Scientist: The target is an NR LBD domain-containing protein from Spiruromorpha: MLRRYALRYMVLDNVFHAVELGVRDRIILVNNTYITPGALPCIMPGESESTQIINKMLYGERSLQVINELIAPMIDMNFSVGELMALRLLIFWNPSGLTVSPQTKTILQMASDRAVSELHRWYADQKYEAADTRLGNVLLLLSPFSDQVHYLSEVVKLIPSFGVLNERDCCLQNILTS

The starting minibinder is: SEIDELRAEGVLTPEEAFVLRALDFVPEGATPEVKELIEANIAFFRSERKYFSPEAIEYLKELRERLAEKVEAASN

Modelled complex:
Amino acid sequence: MLRRYALRYMVLDNVFHAVELGVRDRIILVNNTYITPGALPCIMPGESESTQIINKMLYGERSLQVINELIAPMIDMNFSVGELMALRLLIFWNPSGLTVSPQTKTILQMASDRAVSELHRWYADQKYEAADTRLGNVLLLLSPFSDQVHYLSEVVKLIPSFGVLNERDCCLQNILTS
Amino acid sequence: SEIDELRAEGVLTPEEAFVLRALDFVPEGATPEVKELIEANIAFFRSERKYFSPEAIEYLKELRERLAEKVEAASN
């Protein structure tokens, strides 16, 4: 898988993990530790102070924005697995930040249109009454999502320069090596 | 369609069916670049096993193979 997509999926998975749990006051990490806005990240036994700093940069600095603009709205609308899958498709087909040919951009737009059409069909199949409103709300999440992905892309550039990463540091190491 | 039949038979969930229908898209003029992007997406869905049954994963493999054949044919 291309490294440039890994951050997009990491952000989405972290957000939806909190949404599935109904937790709107903290960020839940893949190791089930958490980050509360304004607090230092929880440290697992054996983790270094540098890992805490990295977790603060990755997840803590924008935790309030992520909670208010992504997690809470998704909980409030009772965000479904189907809508999560649609976001995955839409985020993947978005060429933003990618250097691709004009032909490829056209194909990605066609794929994106197809994903929106299939989500709309899925709403009808599931008998949602306010399908158009829900679709609009799903699409509105793309902007704050993009903001978080952009922030993380800038932070990731700084991690190698701290000299604190090793082969066993967290899920971010898997993203950097994938 | 085959996906619709599998959904009606209860083999696929509604979510699996709509994702597979969205991905069951082999564009004309598919390039190696597009193939790489689609394969990366399929690999990502396969790694998210909590949302996809083995049957859905097998269909994703078939989609990947059809895409590879299409891209290869377009290169000739």

Colleague: All the structures and binding outcomes here are computed predictions, not measurements.

Scientist: Would swapping the starting binder for its D24E variant improve our hit?

Colleague: No, it's predicted to be a lateral change. In a binder loop, D24 makes a backbone hydrogen bond to target R114. The longer glutamate has no stable contact, and binder R21 also loses its backbone bond to R114. These losses seem tolerable, but the starting design remains the current lead.

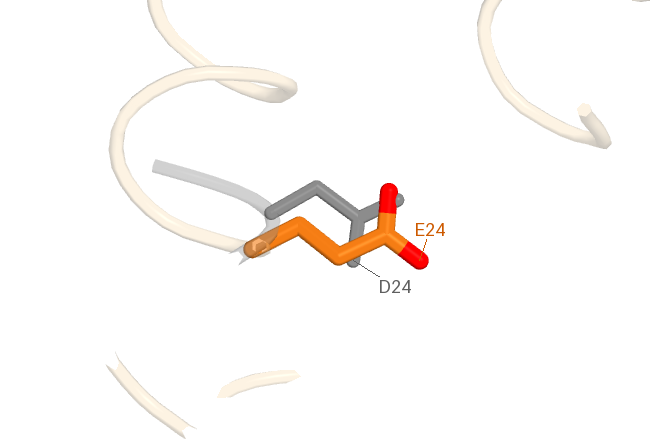
Binder mutation D24E, with the old side chain gray and the new one orange; target residues, blue in close-ups, are too distant to appear here. Only one of the repeated predictions is pictured each time, with dashes for its possible hydrogen bonds; the text counts only contacts that most of the models share.

Scientist: Could F44A give the binder a tighter hold?

Colleague: No, the modelled hold stays similar, so we keep F44. From the binder's third helix, its ring rests against target Y9 and R88, while alanine reaches only Y9. That suggests the large ring contributes little here.

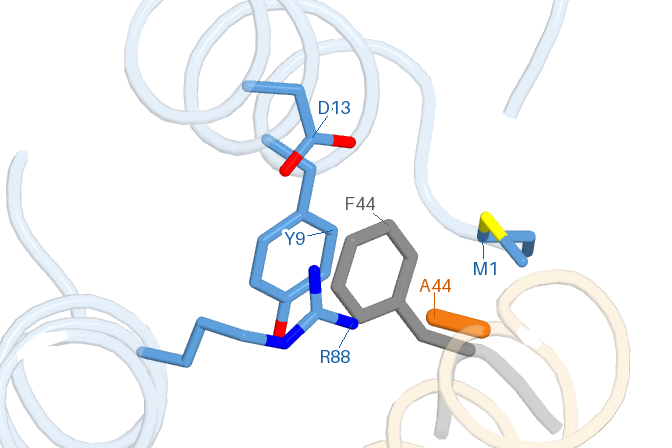
Binder mutation F44A with target M1, Y9, D13 and R88.

Scientist: How would you characterise the effect of E33K/A40G?

Colleague: Neutral: predicted binding is unaltered, and neither is kept. Both sit in the binder's third helix. Reversing the charge at 33 trades a hydrogen bond to target T104 for a glancing contact with V100. Glycine at 40, like alanine, only grazes target L2 and F92, now M1 too. Binder E36 also gains contact with M1, which might offset the lost bond.

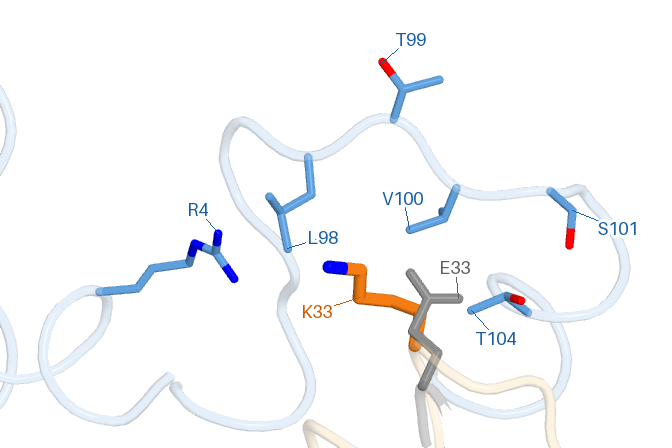
Binder mutation E33K with nearby target residues, including V100, S101 and T104.

Scientist: Does E2R/I38F strengthen the binder's grip?

Colleague: Yes, it strengthens predicted binding and becomes the current lead. Position 2, in the first helix, has no lasting target contact either way. In the third helix, I38 meets target W93, whereas phenylalanine spans W93 and I107. Binder F18 also gains target L89, and binder N41 gains W93. The larger ring plausibly fills a hydrophobic space, though this trial doesn't separate the mutations.

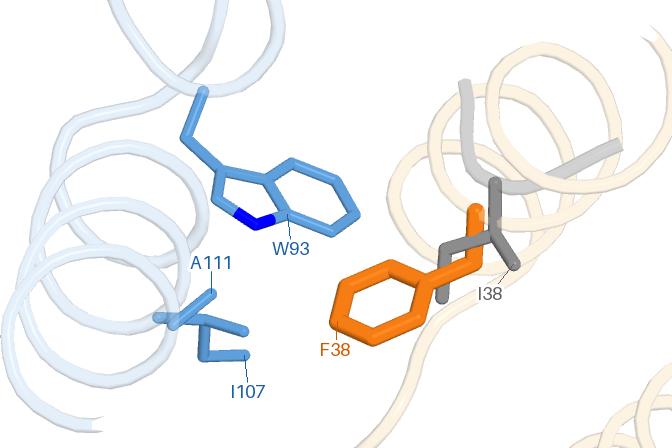
Binder mutation I38F with target W93, I107 and A111.

Scientist: Does E48Q tend to improve or spoil binding?

Colleague: It tends to improve it in the predictions, so it joins the current lead. In a binder loop, E48 forms a salt bridge with target R88 but lies near the target's negatively charged D13. Glutamine hydrogen-bonds to R88 without carrying a charge. Relieving the repulsion probably outweighs losing the salt bridge.

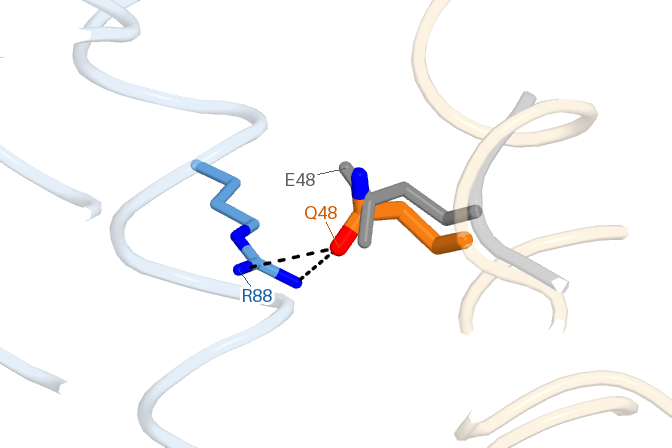
Binder mutation E48Q with target R88.

Scientist: Would swapping the current lead for the F38L/K50D variant improve our hit?

Colleague: No, it's a predicted setback. Leucine loses the ring's contacts with target W93 and I107. In the binder loop, K50 has a salt bridge to target E20, which the negatively charged aspartate cannot replace. Either loss could matter, and new contacts from binder T31 to target Q103 and T104 apparently don't compensate.

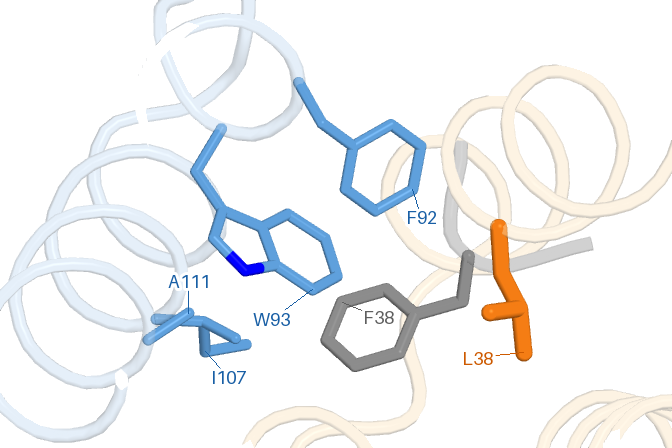
Binder mutation F38L with target F92, W93, I107 and A111.

Scientist: Could D24H/E33M tighten the hold?

Colleague: No, the computed hold is looser. Histidine only brushes target R114, without D24's backbone hydrogen bond. In the current lead, binder E33 lies against target V100 and T104 and hydrogen-bonds to S101 and T104. Methionine keeps only the contact with T104, without those bonds, and binder F38 loses target I107. Losing the polar network is a plausible cause, but the mutations aren't separated.

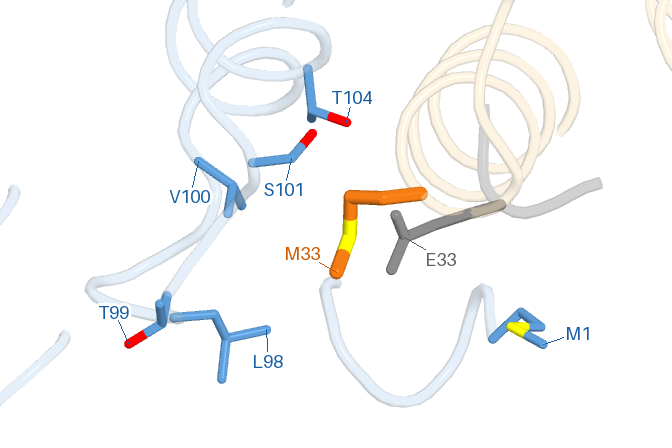
Binder mutation E33M with nearby target residues, including V100, S101 and T104.

Scientist: What is the effect of L23F?

Colleague: Unfavourable: predicted binding suffers. L23, in the binder's second helix, sits against target L89. Phenylalanine keeps that contact and adds target W93, so the contacts don't explain the decline. Perhaps the rigid ring fits less comfortably; touching more of the target is no guarantee of a gain.

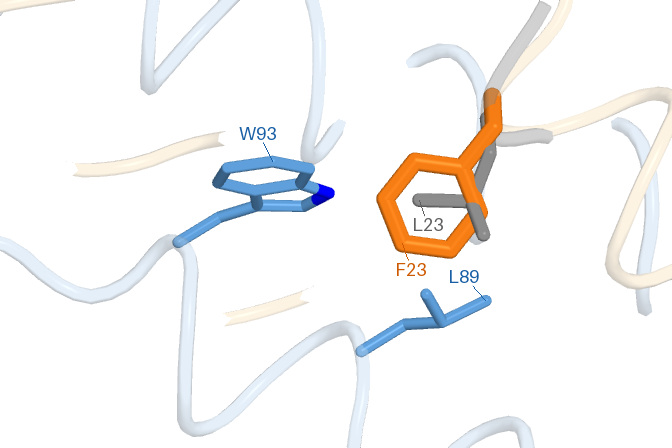
Binder mutation L23F with target L89 and W93.

Scientist: Does E33D strengthen binding?

Colleague: No, binding is predicted to get weaker. Aspartate keeps the charge but is one carbon shorter. It only skims target M1 and T104, giving up glutamate's hydrogen bonds to S101 and T104 and its contact with V100. Binder E15 also loses its hydrogen bond to target W122. In this lead, reach seems to matter at 33.

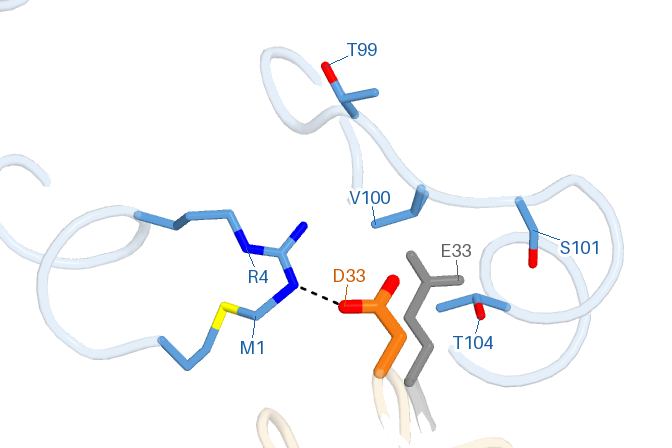
Binder mutation E33D with nearby target residues, including M1, V100, S101 and T104.

Scientist: Is F25S/Y51I likely to improve binding or spoil it?

Colleague: It's expected to spoil it. Both mutations remove aromatic rings from binder loops. F25 covers target M110, A111 and R114, while serine retains only R114. Y51 touches target V81 and M85 and hydrogen-bonds to E20, while isoleucine, with no hydroxyl, retains only M85. The backbone bonds from binder R21 and D24 to R114 also disappear. Either mutation could be responsible.

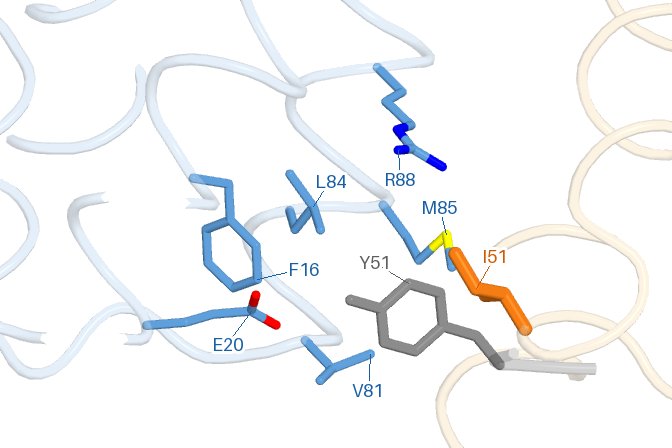
Binder mutation Y51I with nearby target residues, including E20, V81, L84 and M85.

Scientist: Would moving to the E9S/F44Q variant improve our hit?

Colleague: Yes, it's a predicted improvement, and both enter the current lead. Binder position 9, in the first helix, makes no stable contact before or after. F44 simply leans on target Y9 and R88, whereas glutamine hydrogen-bonds to both and stays against Y9. Binder Q48 also settles against R88. An amide seems well suited to these polar partners, though E9S may contribute.

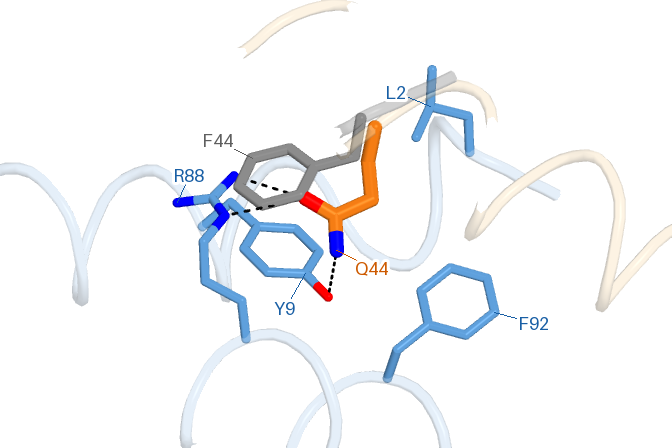
Binder mutation F44Q with target L2, Y9, R88 and F92.

Scientist: Could D4I/Q44E give a tighter hold?

Colleague: No, the modelled hold loosens. Isoleucine in the binder's first helix removes D4's salt bridge to target R121. Glutamate at 44 forms a salt bridge with target R88 and still touches Y9, but loses the hydrogen bond to that tyrosine. Binder F18 also trades target M85 and L89 for G82. The new charge pair apparently can't cover these losses, though neither mutation can be blamed alone.

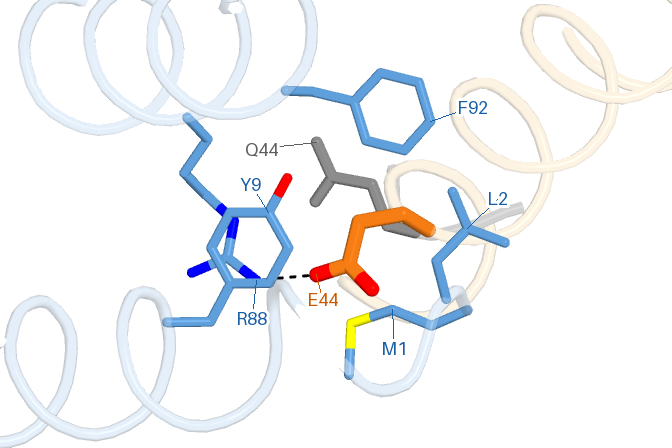
Binder mutation Q44E with nearby target residues, including Y9, R88 and F92.

Scientist: How would you describe the effect of E33D/F45Y?

Colleague: Unfavourable: computed binding suffers. Aspartate keeps a hydrogen bond to target T104 but loses S101 and V100. Tyrosine at 45, in the binder's third helix, meets target M85, R88 and L89 just as phenylalanine does, while binder Q44 loses its bond to target Y9. The earlier E33D trial makes the shorter acid a suspect, without clearing the added hydroxyl.

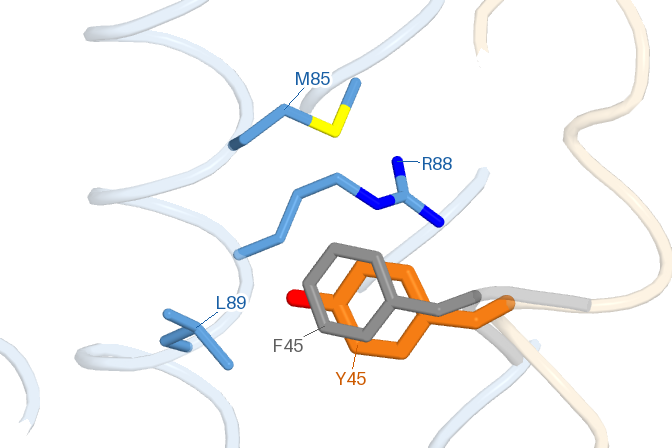
Binder mutation F45Y with target M85, R88 and L89.

Scientist: Does F38L on its own strengthen the hold?

Colleague: No, predicted binding gets weaker. Leucine keeps target W93 but misses I107, much like the original isoleucine. This trial isolates position 38 and supports the idea that the aromatic ring helps by spanning both residues.

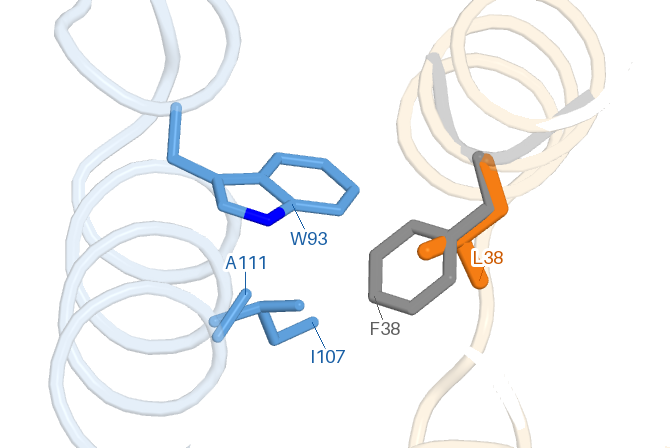
Binder mutation F38L with target W93, I107 and A111.

Scientist: Does L23K/A40I tend to improve or spoil binding?

Colleague: It's predicted to spoil it badly. Lysine still touches target L89, but puts a charge where leucine offers a hydrophobic surface. Isoleucine at 40 adds target L2 to alanine's contact with F92. Elsewhere, binder F18 loses target M85 and L89, and binder P14 loses target Q126. Partly burying a charge is a likely cost, though extra bulk at 40 could also disturb the fit.

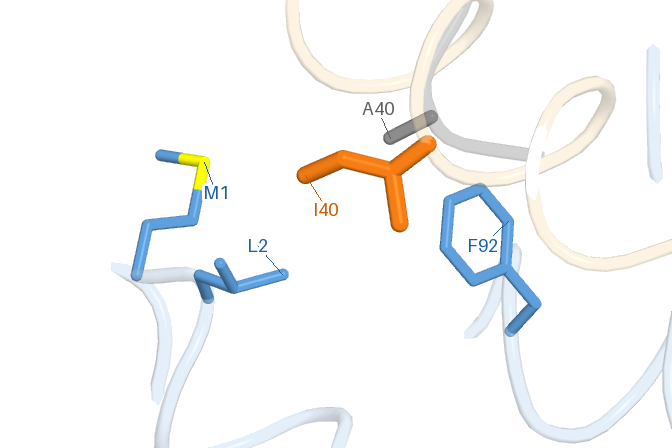
Binder mutation A40I with target M1, L2 and F92.

Scientist: Which design is best overall?

Colleague: The one carrying E2R/E9S/I38F/F44Q/E48Q. It has a confidently modelled interface and fares far better than the start in the predictions. Its sequence is: SRIDELRASGVLTPEEAFVLRALDFVPEGATPEVKELFEANIAQFRSQRKYFSPEAIEYLKELRERLAEKVEAASN

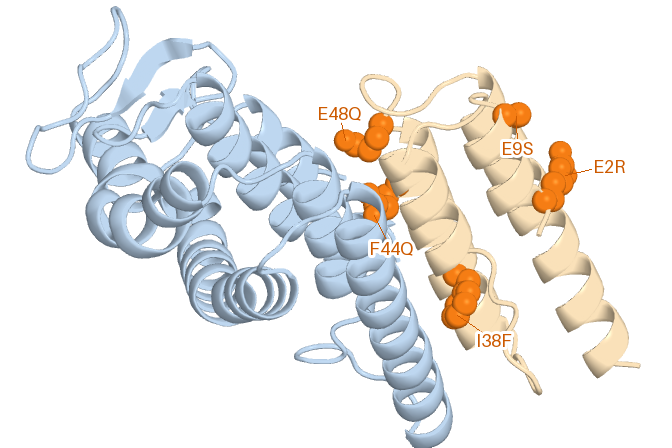
The final complex, with the target pale blue, the binder pale orange and the side chains that differ from the start as orange spheres.

Scientist: So what does this target want from a binder?

Colleague: The predictions favour a hydrophobic core with well-matched polar groups around it. Binder F18, L23 and F45 gather around target L89, F25 covers target M110, A111 and R114, and Y51 lies against target M85 while bonding to E20. Single mutations support phenylalanine at binder 38, spanning target W93 and I107, and leucine over phenylalanine at 23. The case for F18 rests on contacts alone.

Near target Y9, D13 and R88, the predictions favour neutral glutamine at binder 48 and probably 44. At 33, they favour glutamate long enough to reach target S101 and T104, although E33K/A40G is tolerated in the starting design, where that network is less developed. The best design also keeps the salt bridges from binder D4 to target R121 and binder K50 to target E20.

They disfavour shrinking the binder's side chains at 33 or 38 and enlarging the one at 23. On the less certain evidence of paired mutations, they also argue against a charge at 23, removing the rings at 25 and 51, and breaking those salt bridges.